# Fitting a helical minibinder to a PaaI family thioesterase

The site on this PaaI family thioesterase from Microvirga posed a mixed chemical problem. Its strands offered exposed hydrophobic side chains and a glycine-rich stretch where there was little but backbone to grip, while arginines stood nearby. A binder had to cover the nonpolar surface and also accommodate those positive charges.

Target sequence: MSETLINNPFIDLLGVQIEHWDDGYVRARLNLQADHQNRSGVVHGGILTTLLDHVGSFSGLYCTTPGHARFCVTLSLTCNFVGQSKSGSIVAAGRRTAGGRNIYFAQSGILDLAGSVLATGTSVHRYRKGSENPQGVPVNLSDPTLSS

Starting minibinder, 83 residues: SNISLDDKIYADKVAKWVREQIAQGNYGQIESAIEGVAEDAPEDKDKTLLVLKKMLKVLKKAGDKNSKKLAKKVEKFIKEIEQ

Predicted starting complex, target first:
């Protein structure tokens, strides 16, 4: 959908789909594939970490201004891995819980479709220049994603 | 401007977070947060000072070399904002 027009190549590669996005809240889904699993058929911890960072950060990045987006850097992410899932879909949600103009806190969680918690996260983010404003900054879709 | 309950909650969350980062040796992240908080001063001087003073208290209490260095940075911002 319109969120997929924002350049998120790593998230797009994993197959993460935003289902709902509002000011201070985001929910995303990942339909589990073999590529997401370790040798035991369990969702890889790195996938769970990526989802927690994604929904944590996006809980503060809501922007409805056409052609604009908001960007941040993650200053910290603390994860607790409390459950396992081997198949089906998992749902991640992030909520902004506190903040100033340039710093915000987020809480996140990942559940399977039965409602069991797989992981939780707490994170702190700093807006990049201009993204502290809800209108965000202009996005040029032809710009390459900065890589290492 | 006036300090709200939400402002006090935010300041306390920042202070707790700073303690956690010190325990993990994450001084670069603390420095980035100090800068981010200080950038709010033109918009809300009282809130910015509240948060910076809470960060300062944690850094001084920790007392290690890196925390003391960051405490001096925070003190410099506070002085500049209060002028």
């Amino acid at each position: 959908m319109s969120e997929t027009l924002i350049n998120n190549p790593f998230i797009d590669l994993l197959g993460v789909q935003i289902e709902h996005w509002d000011d201070g809240y985001v929910r995303a889904r990942l339909n589990l594939q073999a590529d997401h699993q370790n040798r035991s058929g369990v969702v890889h911890g790195g996938i769970l970490t990526t989802l927690l960072d994604h929904v944590g950060s996006f809980s503060g990045l809501y922007c409805t201004t056409p052609g604009h987006a908001r960007f941040c850097v993650t200053l910290s992410l603390t994860c607790n891995f409390v459950g396992q899932s081997k198949s089906g879909s998992i749902v991640a949600a992030g909520r902004r819980t506190a903040g100033g103009r340039n710093i915000y806190f987020a809480q996140s969680g990942i559940l399977d479709l039965a409602g069991s918690v797989l992981a939780t996260g707490t994170s702190v983010h700093r807006y990049r220049k201009g993204s502290e404003n809800p209108q965000g900054v202009p996005v040029n879709l032809s710009d390459p994603t900065l890589s290492s | 401007s006036n300090i709200s309950l939400d402002d006090k909650i935010y300041a306390d969350k920042v202070a707790k977070w700073v303690r956690e980062q010190i325990a993990q040796g994450n001084y670069g992240q603390i420095e980035s947060a100090i800068e981010g908080v200080a950038e709010d001063a033109p918009e809300d001087k009282d809130k910015t000072l509240l948060v910076l003073k809470k960060m300062l208290k944690v850094l001084k209490k920790a007392g290690d070399k890196n925390s003391k260095k960051l405490a001096k940075k925070v003190e410099k911002f506070i002085k500049e904002i209060e002028q």

All structures and effects on binding described here were computational predictions, not measurements.

In the starting model, binder helix 1 laid Y10, K13, V14 and W17 around target F105, with W17 also hydrogen bonded to target S76. On binder helix 2, Q29 met target L75, while S32, E35 and E39 engaged target R126. Binder D40 and E43 faced the target loop containing R101 and N102. Each round applied substitutions to the baseline, the best design up to that point.

## Round 1: Q29L+G36Y+D40E

Were the binder to take on Q29L+G36Y+D40E, the predicted result would be a large loss of binding. Binder Q29 had rested on target L75, G36 had lain near target N102, I103 and R126, and D40 had hydrogen bonded to the target loop. The variant could not be placed reliably, so no single substitution could be blamed.

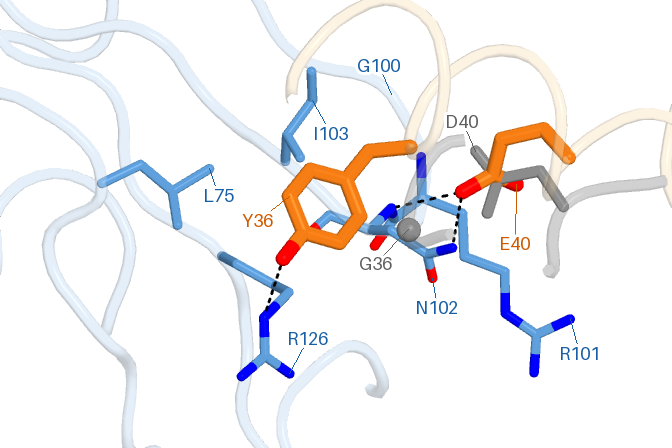
Binder D40E and G36Y near target R101, N102, I103 and R126, with old side chains gray, new ones orange and target residues blue. Throughout, dashed lines are the polar contacts of just the one model drawn; the text goes by what most predictions agree on, which may be fewer bonds.

## Round 2: V14L+W17M+K47Q

Binding was computed for the V14L+W17M+K47Q variant, and the result was a loss relative to the baseline. Binder L14 still met target F105, and Q47 only grazed target G100. Binder M17 retained contact with target L75, S76 and V124 but lacked the tryptophan's F105 contact and S76 hydrogen bond. Losing the broad indole plausibly cost more than was recovered by binder Q21 bonding to S76 and Y10 reaching target I103.

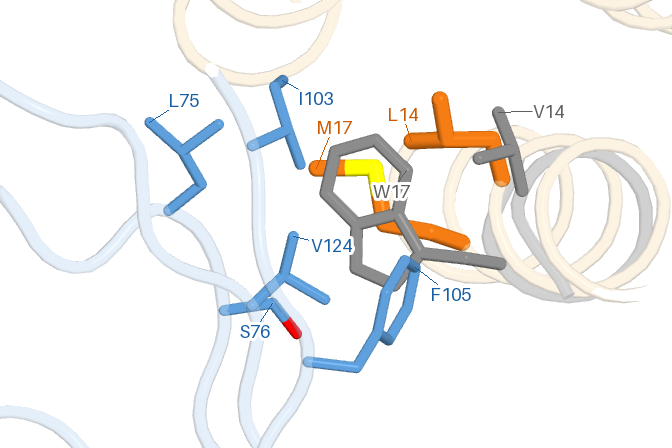
Binder W17M and V14L with target L75, S76, I103, F105 and V124.

## Round 3: Y10H+Q29F+D40Q

Introduced into the binder, Y10H+Q29F+D40Q gave a predicted affinity that was severely compromised. Binder Y10 had covered target G99, G100 and F105, and histidine offered a smaller, more polar ring for that surface. The partners of target L75 and the R101 loop changed too, however, and no dependable complex emerged to separate the effects.

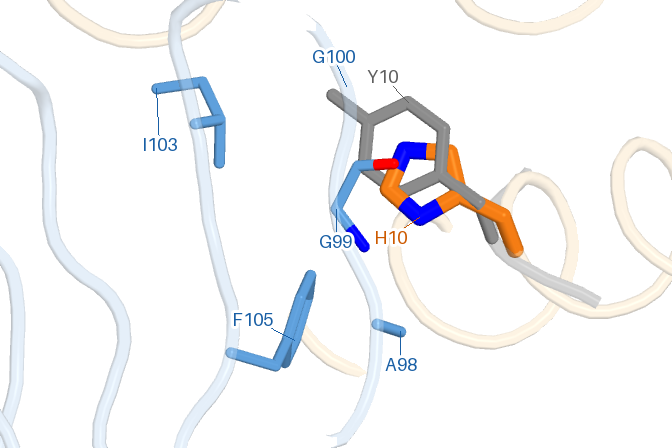
Binder Y10H, with the variant laid onto the earlier pose, beside target G99, G100, I103 and F105.

## Round 4: V37L+E39D+K47W

V37L+E39D+K47W on the binder: modelled binding sharply down versus the baseline. Binder V37 had only brushed target I103, and K47 target G99 and G100, whereas E39 had formed a salt bridge with target R126. The substitutions added bulk at the marginal positions and shortened the acid, but the uncertain pose left the cause unresolved.

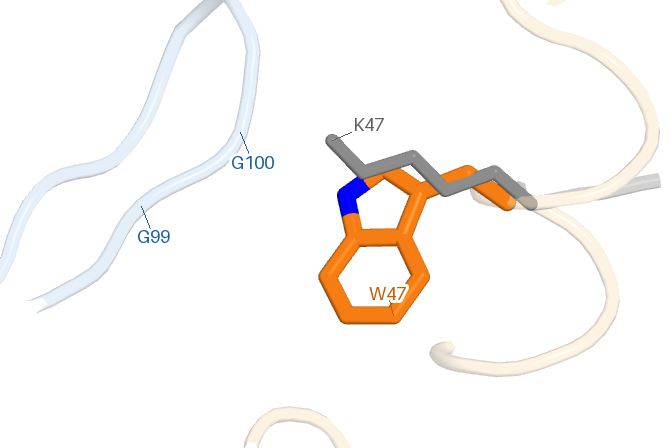
Binder K47W, with the variant laid onto the earlier pose, near target G99 and G100.

## Round 5: E43Y

In comparison to the baseline, the binder carrying E43Y showed a gain in predicted affinity. At this helix 2 position, glutamate had leaned against target R101 without forming a salt bridge, and tyrosine kept the same partner. An aromatic ring can lie along an arginine's aliphatic stem or guanidinium group, which may explain the advantage. E43Y was carried forward.

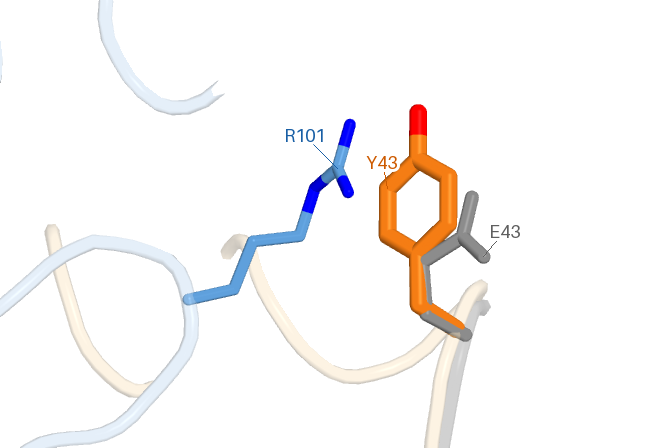
Binder E43Y beside target R101.

## Round 6: Y10V

Were the new baseline to take on Y10V, the expected result would be a large loss of binding. Binder Y10 had by now spanned target G99, G100, I103 and F105, and with valine the model found no convincing placement. This isolated change suggested that a short, branched side chain could not replace a flat ring lying over glycine backbone.

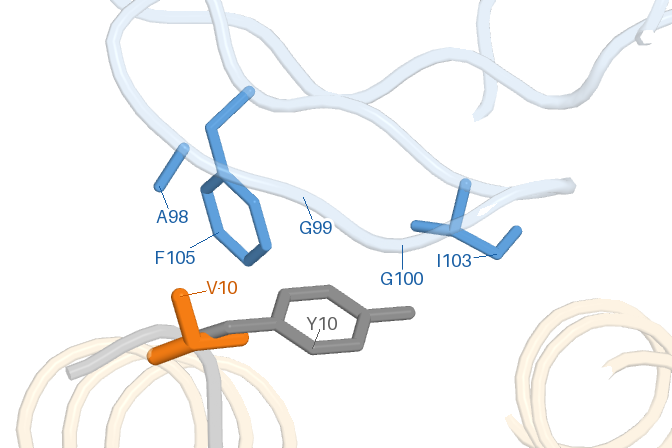
Binder Y10V with target A98, G99, G100, I103 and F105.

## Round 7: V14L+K47R+V51A

For the V14L+K47R+V51A variant, computed binding showed a gain over the baseline. Binder L14 stayed against target F105, and on helix 3, R47 settled onto target G100, which lysine had only skimmed. Binder position 51 had no persistent target contact before or after. The gain came although binder D40 lost its hydrogen bonds to target R101 and N102. Closer packing may have compensated, but the credit could not be divided. All three substitutions joined E43Y in the baseline.

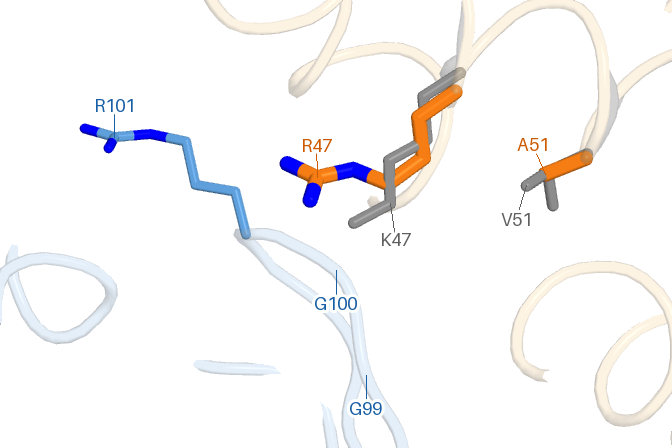
Binder K47R and V51A with target G99, G100 and R101.

## Round 8: W17Q+D40E+R47Y

Introduced together, W17Q+D40E+R47Y left modelled affinity greatly reduced. The binder shifted, and its Q17 lay against target A98 and F105, abandoning L75, S76 and V124. Target R101 gained salt bridges from binder E40 and D7, plus a hydrogen bond from Y47 to its backbone. Binder Y10 also moved onto R101, leaving target G99, I103 and F105. The added loop contacts apparently could not repay the lost coverage of the strands.

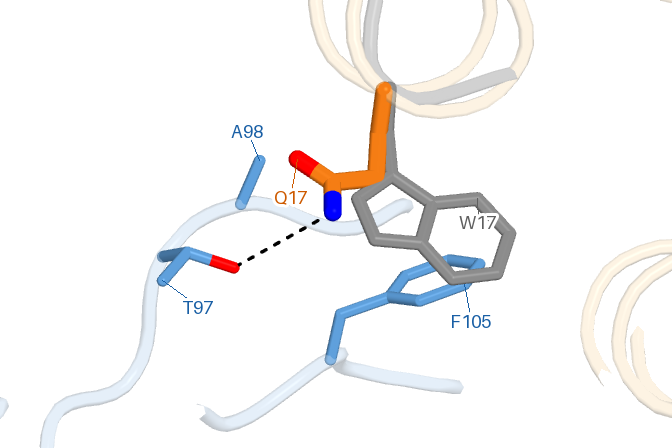
Binder W17Q, with the old binder laid onto the new pose, near target T97, A98 and F105.

## Round 9: W17L+Q29V+G36Y

W17L+Q29V+G36Y on the binder: predicted binding far below the baseline. Of the tryptophan's partners, binder L17 kept only target V124, and V29 scarcely reached target L75. Binder Y36 gained contact with target I103 and a hydrogen bond to target R126, but binder Y10 lost I103 and S32 lost its bonds to R126. The new tyrosine seemed to displace existing interactions while the smaller side chains uncovered hydrophobic surface.

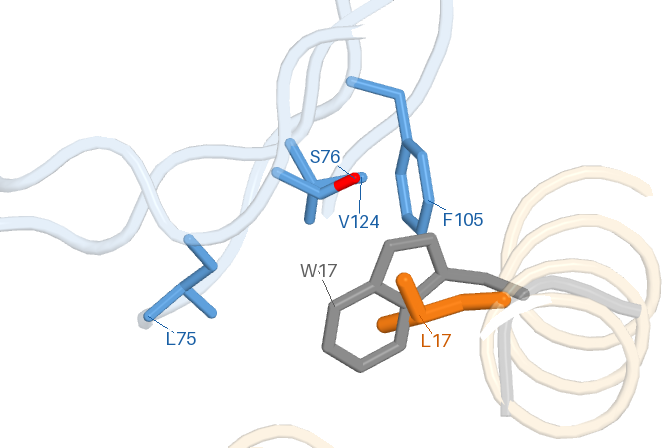
Binder W17L with target L75, S76, F105 and V124.

## Round 10: G36A

Compared with the baseline, the binder carrying G36A showed essentially no change in predicted affinity. Binder A36 kept the backbone hydrogen bond to target N102 and added contact with target I103 and R126, while binder E35 lost its salt bridge to R126. These effects may have cancelled, and the baseline kept glycine.

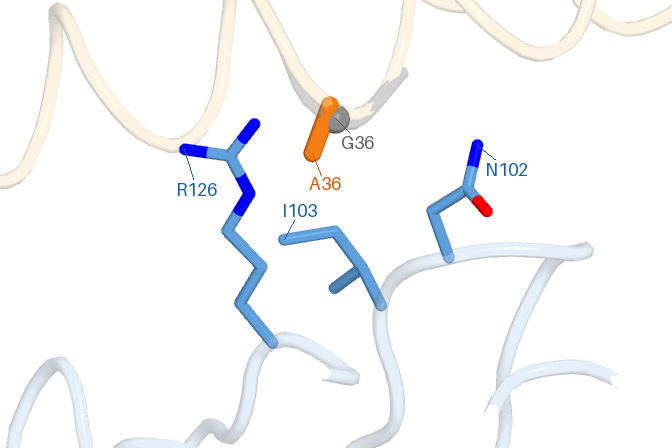
Binder G36A beside target N102, I103 and R126.

## Round 11: E39K

Were the binder to take on E39K, the predicted result would be weaker binding. A salt bridge to target R126 gave way to a positive charge close to that arginine, making repulsion a likely contributor. Binder G36 also lost its bond to target N102. New hydrogen bonds from binder D40 to the target loop, and from R47 to the backbone of target G99, did not make up the difference.

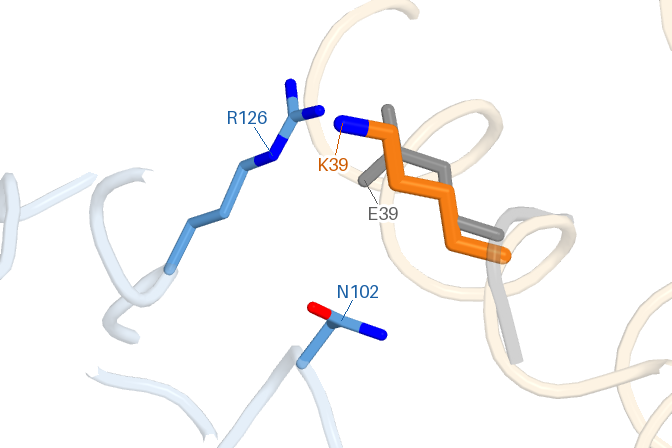
Binder E39K with target N102 and R126.

## Round 12: E35W

Binding was modelled for the E35W variant, and the result was a loss relative to the baseline. Binder E35 had paired its charge with target R126, whereas tryptophan made only glancing contact. Although an aromatic ring had helped beside target R101, this position next to R126 appeared to favor a carboxylate.

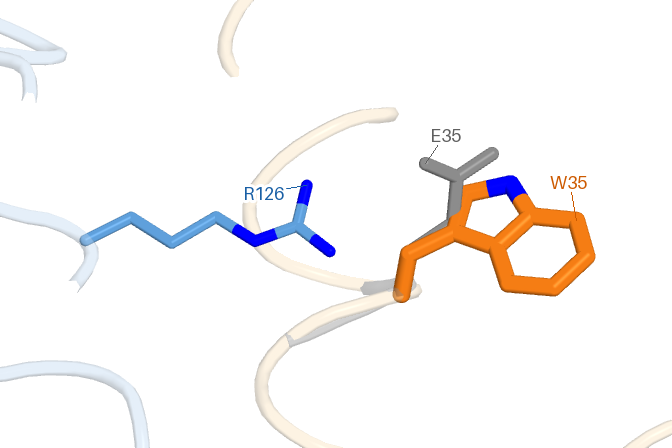
Binder E35W beside target R126.

## Round 13: E35R+E39D+R47Q

Introduced into the binder, E35R+E39D+R47Q gave a lower computed affinity. Binder D39 preserved its salt bridge to target R126 despite being shorter, but R35 merely lay against that arginine. Binder Q47 loosened the contact with target G100, while D40 regained hydrogen bonds to the target loop. The charge reversal and the looser helix 3 contact were both plausible costs.

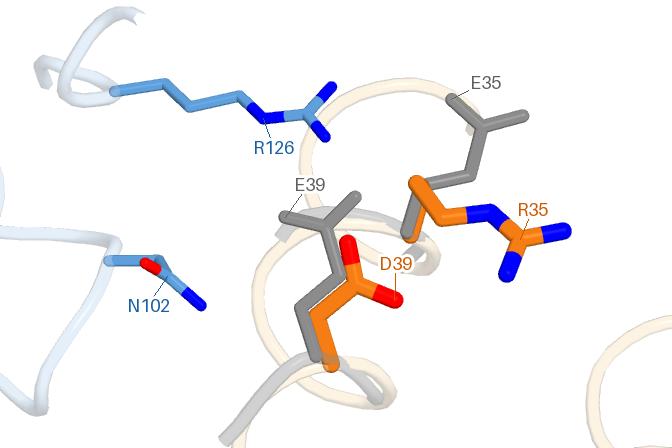
Binder E39D and E35R with target N102 and R126.

## Round 14: Y10V+E39W+R47Q

Y10V+E39W+R47Q on the binder: expected binding steeply down versus the baseline. The replaced side chains had covered the target's glycine stretch and formed a salt bridge with target R126, and the variant had no trustworthy pose. Y10V alone had been similarly damaging in round 6, so little could be learned about its companions.

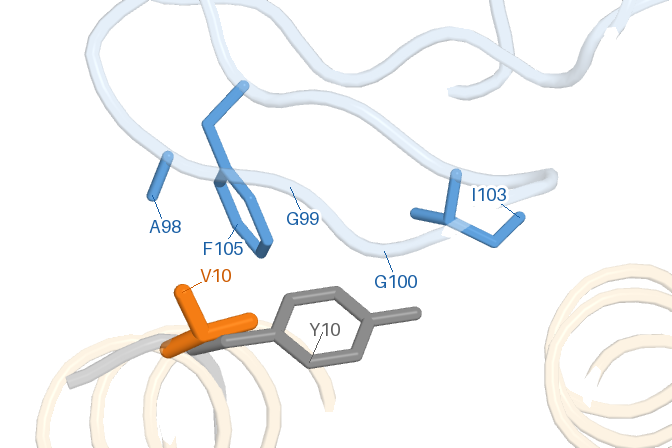
Binder Y10V, with the variant laid onto the earlier pose, near target G99, G100, I103 and F105.

## Round 15: E35Q+V37A+R47L

In comparison to the baseline, the binder carrying E35Q+V37A+R47L showed a large loss of predicted affinity. Binder Q35 touched target R126 without a salt bridge, L47 made no lasting target contact, and A37 remained at the fringe of target I103. Binder D40 regained a hydrogen bond to target N102. Beyond the lost contacts, shrinking V37 may have loosened the binder's own helical packing, though the interface contacts could not show this.

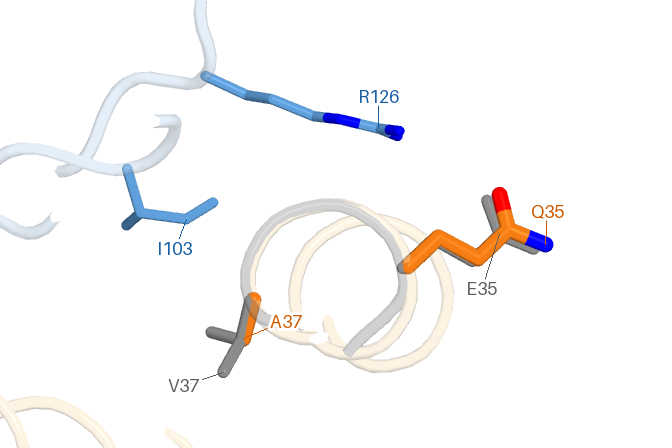
Binder E35Q and V37A with target I103 and R126.

## Round 16: Q29D+E35F+R47K

Were the binder to take on Q29D+E35F+R47K, the computed result would be a loss of binding. Binder D29 held a charge against hydrophobic target L75, and F35 traded the salt bridge with target R126 for a faint contact. Either could have outweighed the hydrogen bonds gained from binder K47 to the backbone of target G99 and from D40 to the target loop.

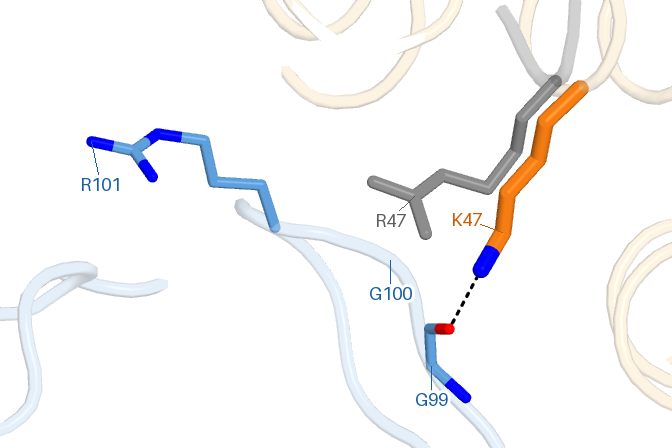
Binder R47K near target G99, G100 and R101.

## Round 17: L14Y+E35Q+Y43D

For the L14Y+E35Q+Y43D variant, predicted binding fell far short of the baseline. The substitutions enlarged the residue facing target F105, neutralized a partner of target R126 and removed the ring beside target R101. With no reliable complex to inspect, crowding at F105 remained only one possible explanation.

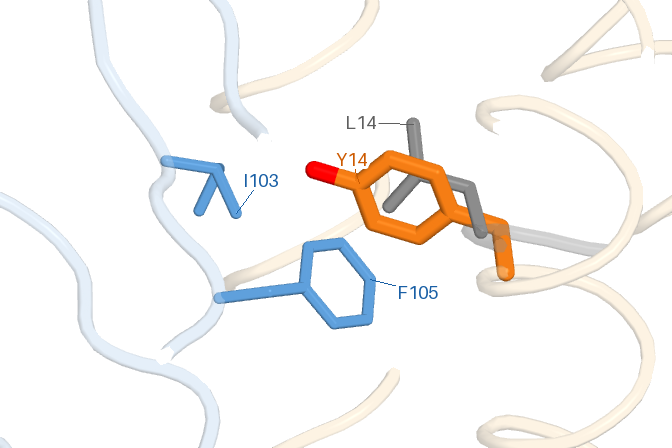
Binder L14Y with target I103 and F105.

## Round 18: D40V

Introduced alone, D40V gave a modelled affinity that was badly compromised. Binder D40 had rested against target R101 with no hydrogen bonds to the loop in this baseline, yet the valine variant could not be positioned with confidence. That modest contact did not explain so large an effect. The negative charge may have mattered near the arginine, or a β-branched residue may have suited helix 2 poorly.

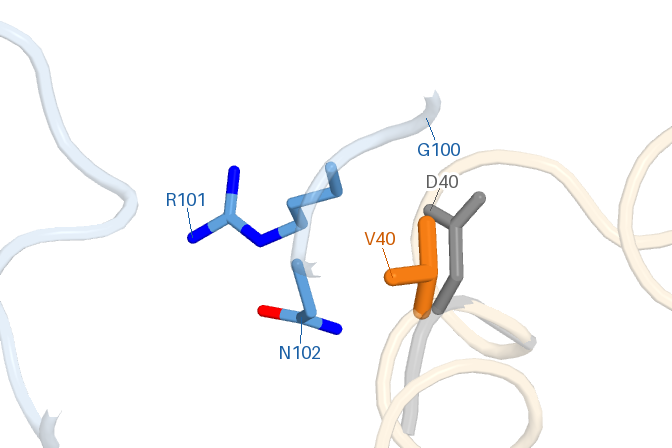
Binder D40V, with the variant laid onto the earlier pose, beside target G100, R101 and N102.

## Round 19: Y10F+A33I+R47K

Y10F+A33I+R47K on the binder: predicted binding greatly down versus the baseline. Binder F10 kept the tyrosine's partners and added target A98, while K47 and D40 hydrogen bonded to target backbone. Binder I33 pressed against target L75 and I103, and S32 also reached L75, but binder W17 lost its contact there. Isoleucine may have crowded the tryptophan, although the mostly richer contacts did not account for the size of the drop.

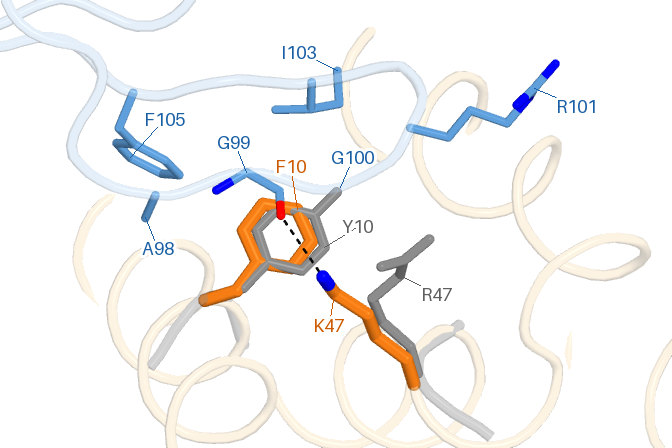
Binder Y10F and R47K with target A98, G99, G100, R101, I103 and F105.

## The resulting design and the site's preferences

The best design was the round 7 baseline, carrying V14L+E43Y+K47R+V51A. It was predicted to bind far better than the starting design, with a confidently modelled interface.

Final sequence: SNISLDDKIYADKLAKWVREQIAQGNYGQIESAIEGVAEDAPYDKDRTLLALKKMLKVLKKAGDKNSKKLAKKVEKFIKEIEQ

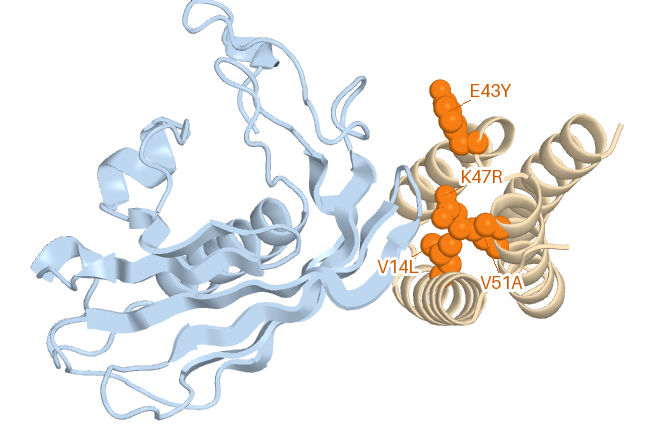
The whole final complex, with the target pale blue, the binder pale orange and side chains that differ from the start as orange spheres.

The predictions favored broad aromatic coverage of the target strands from binder helix 1. Binder Y10 lay over target G99, G100, I103 and F105, while W17 spanned target L75, F105 and V124 and hydrogen bonded to S76. Between them, binder K13 and an aliphatic residue at position 14 completed the cover of target F105.

On binder helix 2, the predictions favored acids at positions 35 and 39, alongside S32, to meet target R126, with glycine or alanine at position 36. Target R101 was best served by binder D40 and Y43. Binder R47 reached target G100 from helix 3, although its benefit was seen only together with V14L and V51A.

The changes to avoid, on the evidence of single substitutions, were valine at binder position 10 or 40, a positive charge at 39 and a bulky aromatic in place of E35. Combined substitutions also argued, less directly, against replacing binder W17 or putting large side chains at 33 and 36. Extra hydrogen bonds to the target loop did not rescue predicted binding in variants that gave up strand packing or charge pairing with target R126.